Researcher: The target is a putative tRNA (cytidine(34)-2'-O)-methyltransferase: MEIVLYQPEIAGNVGACIRLSANTNVPLNIIKPLGFNFQENKIRRAGLDYHDLASVSMYENWNEFKKNVNLDNVGYLSSKGNKNIWDVELKKYSHLIFGPESIGLPENIIRESKNIITIPMNSDSRSINLANAVSIVTYEYLRQNYKK

The starting minibinder is: RRWRRFRRPNRSTRRGRVQNFINIALVLFFGPDADEDSPEFLALERALRAAGESGDDDAVDAAFERAERRR

Modelled complex:
Amino acid sequence: MEIVLYQPEIAGNVGACIRLSANTNVPLNIIKPLGFNFQENKIRRAGLDYHDLASVSMYENWNEFKKNVNLDNVGYLSSKGNKNIWDVELKKYSHLIFGPESIGLPENIIRESKNIITIPMNSDSRSINLANAVSIVTYEYLRQNYKK
Amino acid sequence: RRWRRFRRPNRSTRRGRVQNFINIALVLFFGPDADEDSPEFLALERALRAAGESGDDDAVDAAFERAERRR
Repeated sequence: MEIVLYQPEIAGNVGACIRLSANTNVPLNIIKPLGFNFQENKIRRAGLDYHDLASVSMYENWNEFKKNVNLDNVGYLSSKGNKNIWDVELKKYSHLIFGPESIGLPENIIRESKNIITIPMNSDSRSINLANAVSIVTYEYLRQNYKK
Repeated sequence: RRWRRFRRPNRSTRRGRVQNFINIALVLFFGPDADEDSPEFLALERALRAAGESGDDDAVDAAFERAERRR
């Protein structure tokens, strides 16, 4: 199971996800374009080193990503999902995809999928931060597979 | 729109891992609107390649620091 960030918009969230990937050995993929750059020494301030960056995969766009996966095995994180992350076997997905911070995954990407998964929230006033959402899903995956 | 250097290298080789590092670092540093032909882009790419091939973390830091500094 690998994590995918679709067109992430905030450098701090991407940096945290790169670190999480390095710490958990859960591969990280990023689909361009990015909505940011790291200004000044921020790559170093995020604690990212050669090993963290060398292990990340990056795709030019959605179509390039699709060439490398079987879309039937892709799960999509969205607040619009009808399945709770606790009620699905996350290991059955080759990839779990998270949308951009401002709008989430585009409708044209998720409309054709039955693999739409949600993190339950008790309030609709604020979305869960992208890096926190990725951490929650990554560790639910690890929890489900702990005895393996 | 599309970076001409954006092709995923074969990360099973050292050369491919270094190239992947360079690609990721340049995308993160310059962002989506980078001019891949600019002197500062090409200079950072060269410095990152040399640092990645040597495995010298101080050279990586120096490459980023030089790219961020303006005089």

Modeller: All structures and binding outcomes here are computed predictions, not measurements.

Researcher: What comes of changing the binder's phenylalanine 6 to tryptophan and arginine 11 to lysine?

Modeller: The modelled interaction gets weaker, so the starting design remains the incumbent. Neither version docks reliably, leaving no contacts to explain the effect of these loop substitutions.

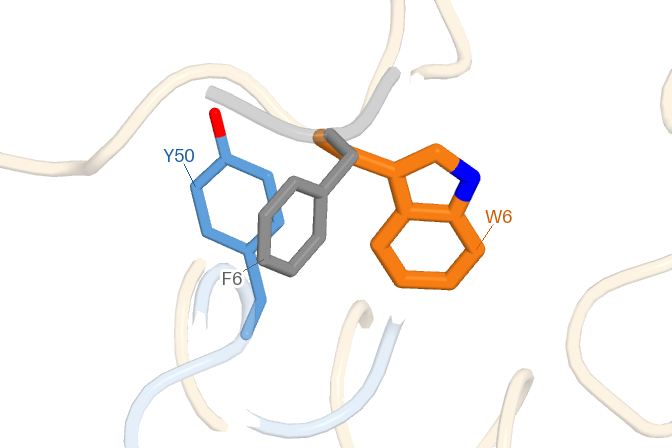
Phenylalanine 6 to tryptophan near target Tyr50, with the old binder overlaid on the new pose (old side chain gray, new orange, target residues blue). These views use one predicted model apiece and draw its polar contacts as dashes; the discussion ignores those that don't recur across predictions.

Researcher: What about valine 27 to glutamate, in the first helix?

Modeller: That makes the modelled interaction far stronger, and the variant becomes the incumbent. The binder now takes a defined position, with Glu27 against the target's Lys32 and Met58. Its carboxylate forms a salt bridge with that lysine, which valine cannot do, and this probably helps locate the helix.

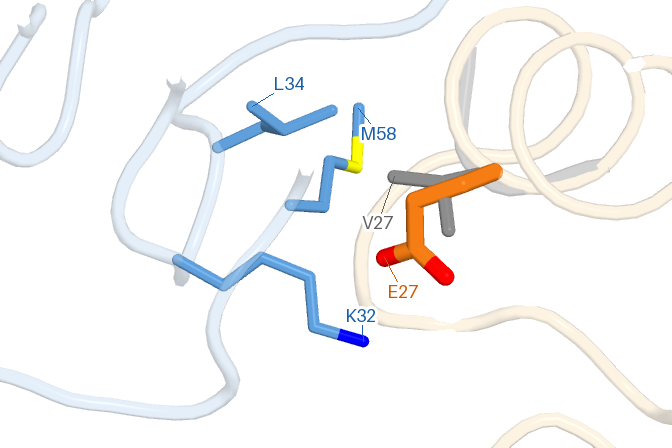
Valine 27 to glutamate, with target Lys32, Leu34 and Met58.

Researcher: And isoleucine 24 to lysine, one turn earlier?

Modeller: The modelled interaction is far weaker. Ile24 rests on a hydrophobic patch formed by the target's Leu53, Val56 and Met58. With lysine there is no dependable pose, plausibly because burying a charge there is costly.

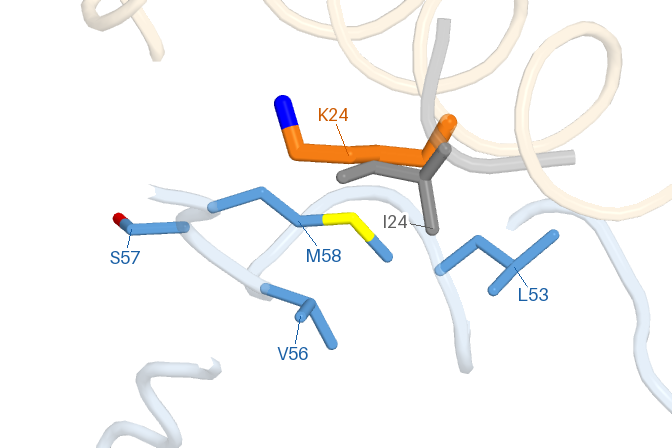
Isoleucine 24 to lysine, with target Leu53, Val56 and Met58.

Researcher: How does the incumbent respond to phenylalanine 6 to leucine plus leucine 28 to threonine?

Modeller: Its modelled interaction weakens sharply, and its placement becomes uncertain. Phe6 only grazes target Glu60, whereas Leu28 lies against target Phe36, Phe38 and Met58 and shares a backbone hydrogen bond with Phe38. The shorter, more polar threonine is the likelier cause, though the pair cannot be separated.

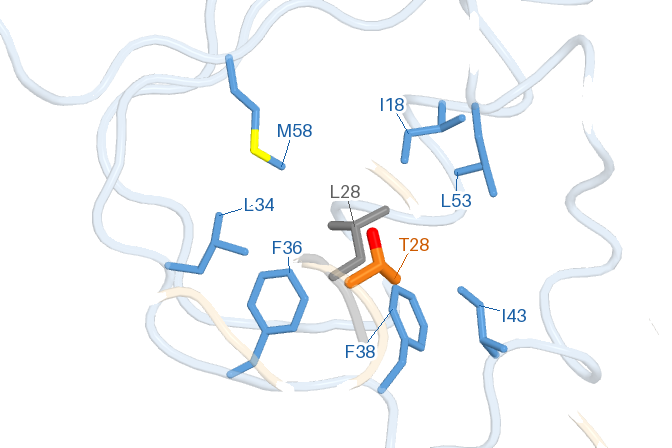
Leucine 28 to threonine, overlaid on the earlier pose, with target Phe36, Phe38 and Met58.

Researcher: What does isoleucine 24 to phenylalanine do?

Modeller: It greatly weakens the modelled interaction, and the binder no longer settles on the target's Leu53, Val56 and Met58. Phenylalanine is hydrophobic too, so the trouble is probably the bulk or shape of its ring.

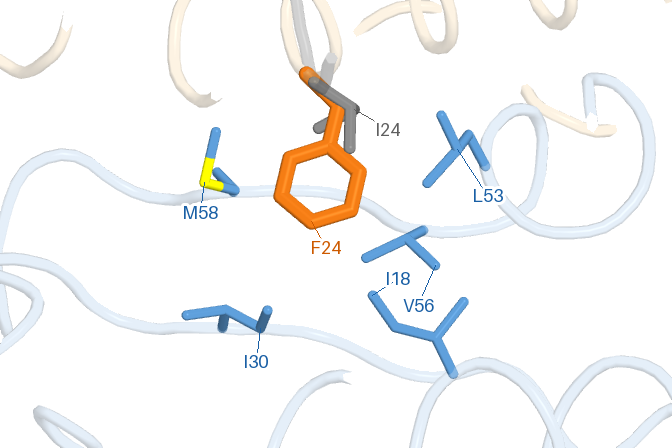
Isoleucine 24 to phenylalanine, with target Leu53, Val56 and Met58.

Researcher: And glycine 31 to alanine, in the loop after that helix?

Modeller: The modelled interaction is essentially unchanged, so glycine stays. It brushes the target's Phe36 and Asn37, while alanine brushes only Asn37. A few contacts shift elsewhere, but this position seems peripheral.

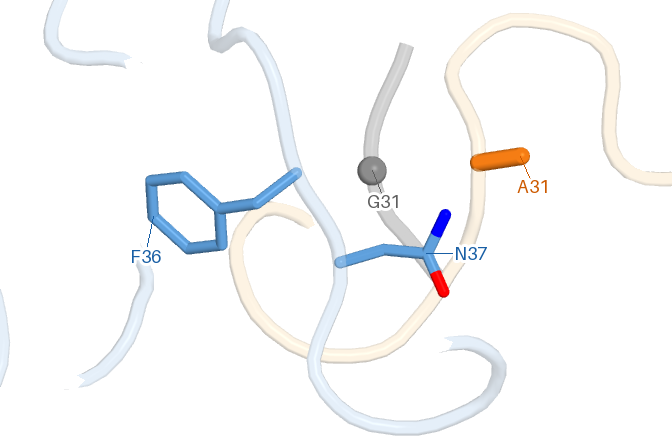
Glycine 31 to alanine, with target Phe36 and Asn37.

Researcher: What about arginine 11 to lysine with glycine 55 to glutamate?

Modeller: The modelled interaction gets stronger, and both substitutions carry forward. Lys11 keeps arginine's hydrogen bonds to target Ser57 and the Ser55 backbone, loses the one to Val56, and leans on Ser55. Glu55 reaches target Tyr50 where glycine had no lasting contact, and binder Asp57 gains a hydrogen bond to that tyrosine's backbone. The added hold on Tyr50 may explain the gain, but neither substitution is tested alone.

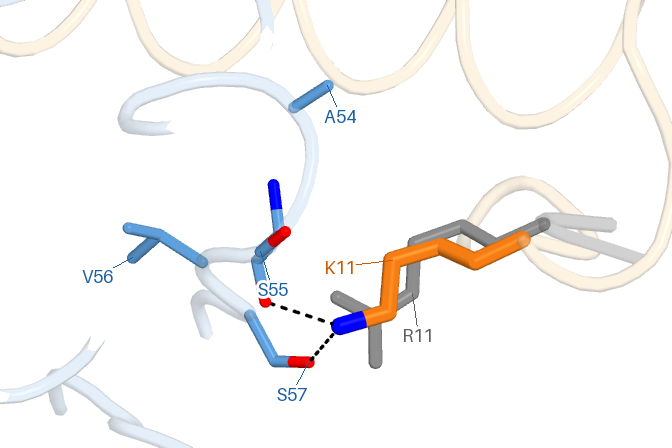
Arginine 11 to lysine, with target Ser55, Val56 and Ser57.

Researcher: How do glutamate 27 to tyrosine and proline 32 to isoleucine fare?

Modeller: Together they weaken the modelled interaction. Tyr27 touches more of the target, including Leu34 and Phe38, but gives up the salt bridge to Lys32. Ile32 loses proline's contact with target Leu34, and binder Leu28 comes away from target Phe36 and Phe38. The new contacts apparently fail to repay those losses.

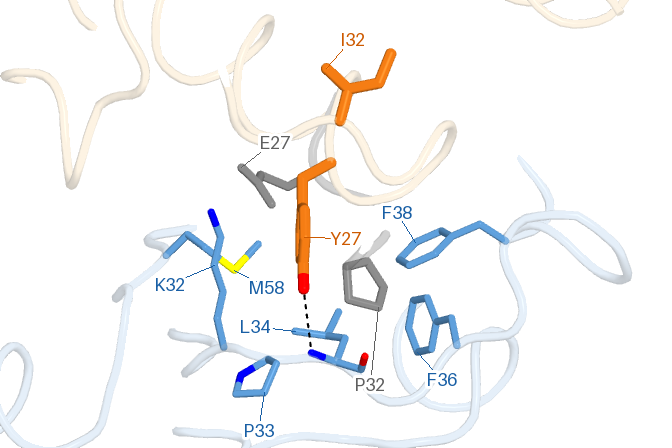
Glutamate 27 to tyrosine and proline 32 to isoleucine, with target Lys32, Leu34 and Phe38.

Researcher: And arginine 8 to lysine with glutamate 65 to aspartate?

Modeller: The modelled interaction holds about level, and the incumbent stands. Lys8 stays against target Tyr59, trading arginine's links to Glu64 and Asn68 for a hydrogen bond to the Met58 backbone. In the third helix, the shorter Asp65 loses touch with target Arg44. Those lost contacts may be minor or compensated.

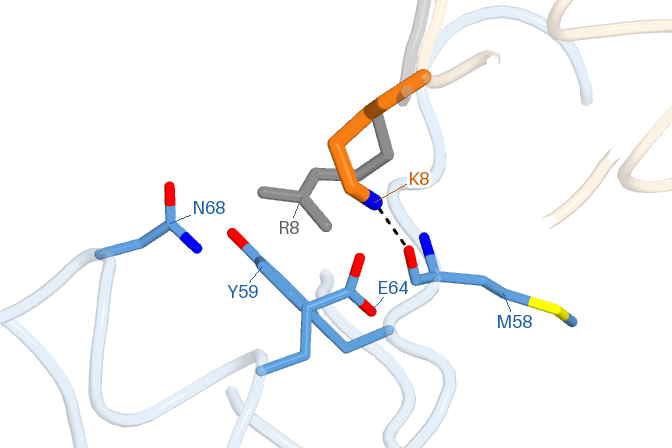
Arginine 8 to lysine, with target Met58, Tyr59, Glu64 and Asn68.

Researcher: What happens with aspartate 57 to asparagine, in the third helix?

Modeller: A stronger modelled interaction makes this the new incumbent. Asp57 sits against target Asp49, putting two negative charges together. Asparagine keeps that contact and the hydrogen bond to the target's Tyr50 backbone while shedding the charge, so relief of repulsion is the likely reason.

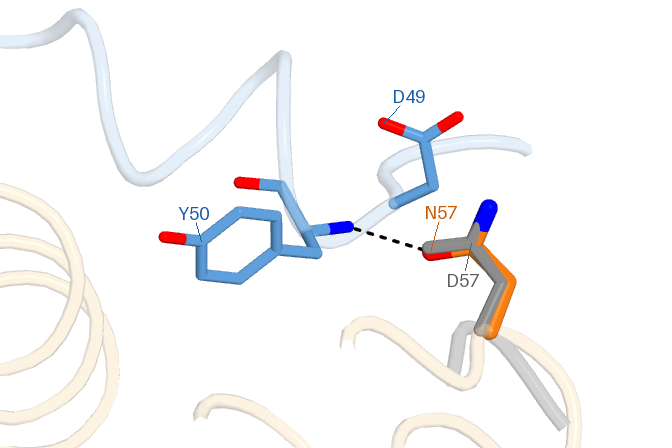
Aspartate 57 to asparagine, with target Asp49 and Tyr50.

Researcher: What about arginine 1 to serine alongside isoleucine 24 to valine?

Modeller: The modelled interaction strengthens, and both are kept. Position 1 has no persistent target contact either way. Val24 covers the same target residues as isoleucine, Leu53, Val56 and Met58, while binder Phe30 gains contact with target Gln39. A smaller branched side chain may seat the helix better, although this trial does not isolate it.

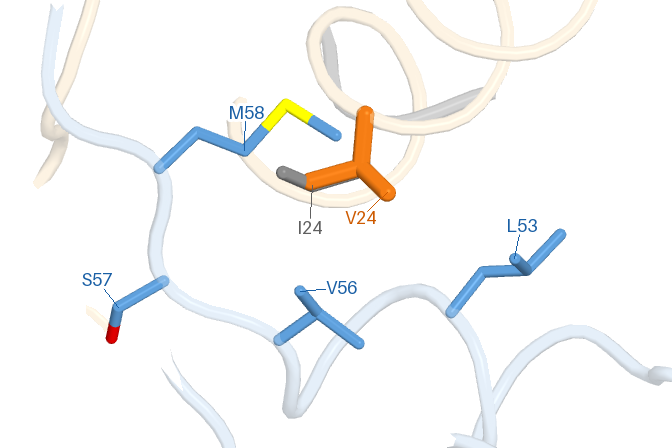
Isoleucine 24 to valine, with target Leu53, Val56 and Met58.

Researcher: And phenylalanine 21 to methionine with leucine 28 to serine?

Modeller: The modelled interaction becomes much weaker, with no trustworthy pose. Phe21 normally lies against the target's Tyr50, Leu53 and Ala54, and Leu28 against its Phe36, Phe38 and Met58. Removing the ring or shrinking leucine to a polar stub could each undermine hydrophobic packing.

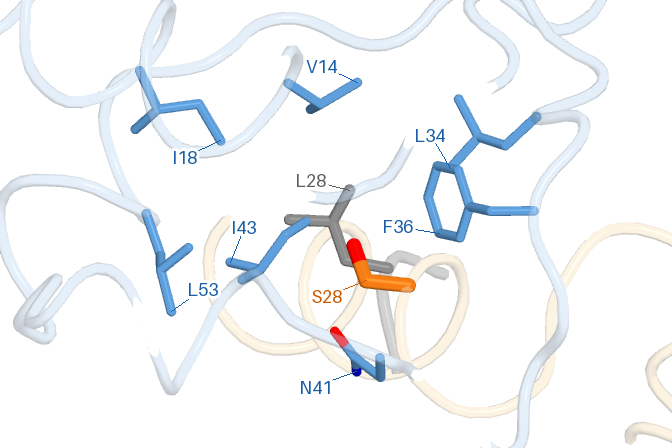
Leucine 28 to serine, with target Leu34, Phe36 and Ile43.

Researcher: How about glutamate 27 to serine and aspartate 61 to leucine?

Modeller: There is little change in the modelled interaction, and neither is adopted. Ser27 replaces the salt bridge to target Lys32 with a hydrogen bond. Leu61 only skims target Arg44, with which aspartate formed a salt bridge. Elsewhere, binder Leu28 trades target Phe36 and Phe38 for Ile43, and hydrogen bonds appear to target Tyr50 and His51, perhaps offsetting the losses.

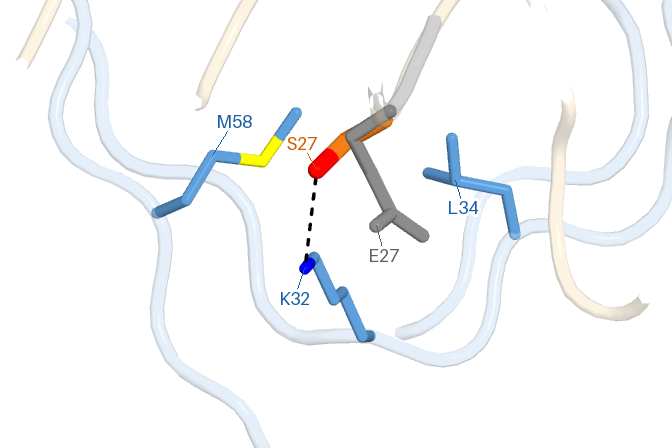
Glutamate 27 to serine, with target Lys32, Leu34 and Met58.

Researcher: What follows from phenylalanine 21 to aspartate and phenylalanine 30 to leucine?

Modeller: A far weaker modelled interaction, without a settled pose. Aspartate brings a charge to where Phe21 met the target's Tyr50, Leu53 and Ala54, a probable mismatch. Replacing Phe30, which rested on target Gln39, may also contribute.

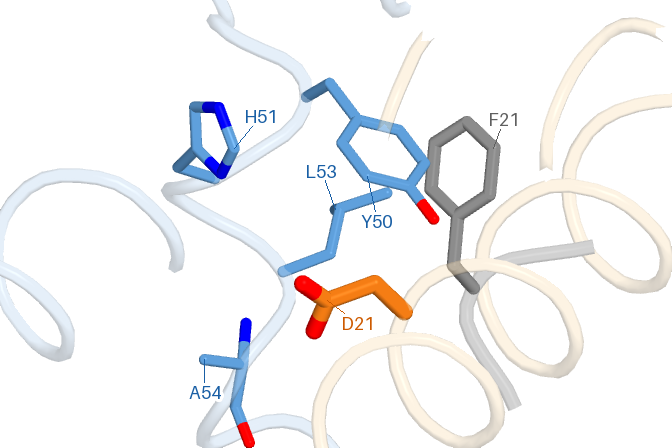
Phenylalanine 21 to aspartate, with target Tyr50, Leu53 and Ala54.

Researcher: And glutamate 27 to glutamine?

Modeller: The modelled interaction stays much the same, so glutamate remains. Glutamine still lies against the target's Lys32 and Met58 and forms a hydrogen bond with the lysine. As with serine, this suggests a neutral polar partner can suffice.

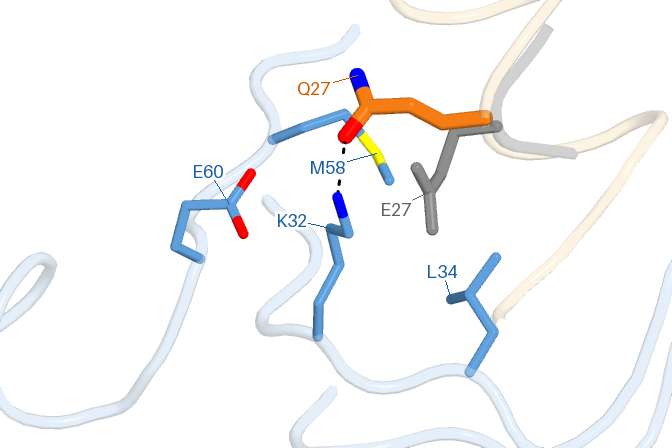
Glutamate 27 to glutamine, with target Lys32, Met58 and Glu60.

Researcher: What does glutamate 27 to valine do in this background?

Modeller: Restoring the starting residue leaves the modelled interaction far weaker. Valine touches the target's Lys32, Leu34 and Met58 but offers the lysine no polar partner. The binder shifts, losing contacts with target Glu64 and Gln39, which supports a positioning role for the bond to Lys32.

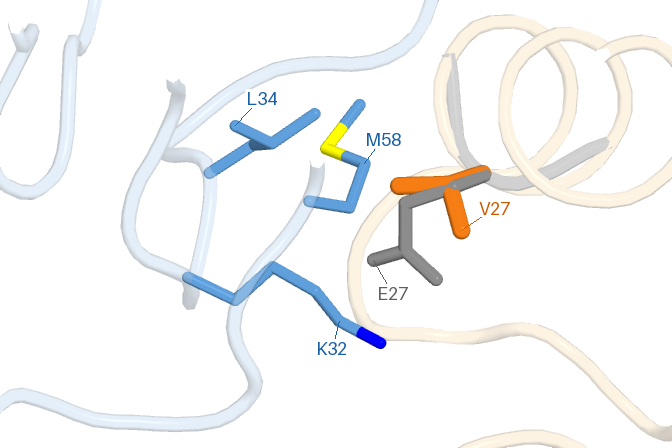
Glutamate 27 to valine, with target Lys32, Leu34 and Met58.

Researcher: And phenylalanine 64 to histidine, in the third helix?

Modeller: The modelled interaction weakens greatly. Phe64 nestles against the target's Ile43, Arg44 and Leu53, whereas histidine makes no lasting contact. Binder Asp61 also loses its salt bridge to target Arg44, and binder Glu68 its hydrogen bond to the Ile43 backbone. The smaller, more polar ring seems unable to anchor this helix.

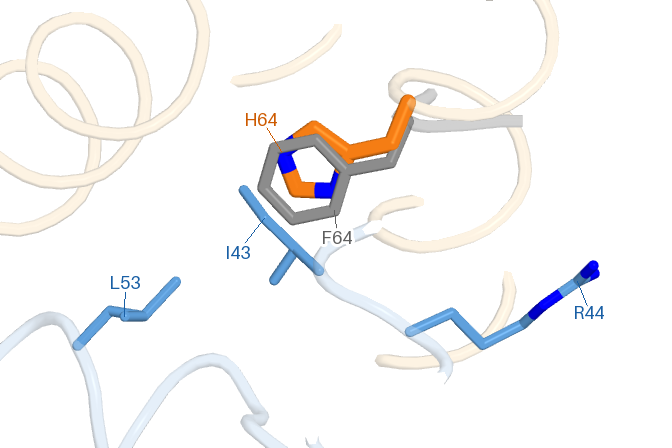
Phenylalanine 64 to histidine, with target Ile43, Arg44 and Leu53.

Researcher: Which design comes out best overall?

Modeller: The one carrying Ser1, Lys11, Val24, Glu27, Glu55 and Asn57, whose modelled interaction is far stronger than the starting design's: SRWRRFRRPNKSTRRGRVQNFINVALELFFGPDADEDSPEFLALERALRAAGESEDNDAVDAAFERAERRR

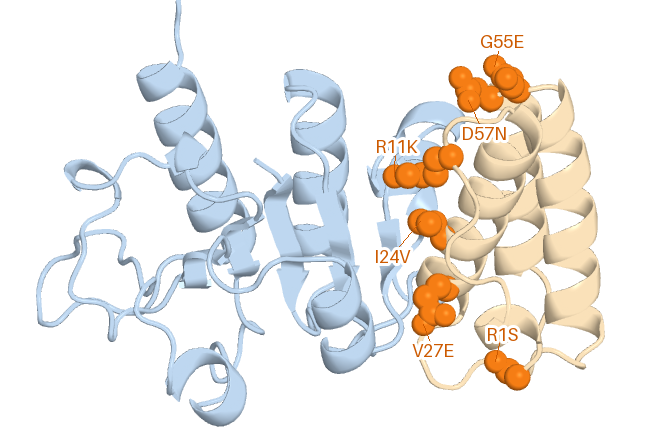
The final complex, with the target pale blue, the binder pale orange and side chains that differ from the start as orange spheres.

Researcher: What does this target want from a binder?

Modeller: The predictions favor a hydrophobic face on the first helix. Position 24 suits valine or isoleucine against the target's Leu53, Val56 and Met58. Flanking it, Phe21 meets target Tyr50 and Leu28 meets target Phe36 and Phe38; both look worth keeping, though that evidence comes from paired substitutions. Position 27 is best given a polar partner for target Lys32, such as glutamate or glutamine.

On the third helix, they favor phenylalanine at 64 against target Ile43 and Leu53, and neutral asparagine at 57 beside target Asp49. They argue against lysine or a bulky ring at 24, valine at 27, a negative charge at 57 and histidine at 64.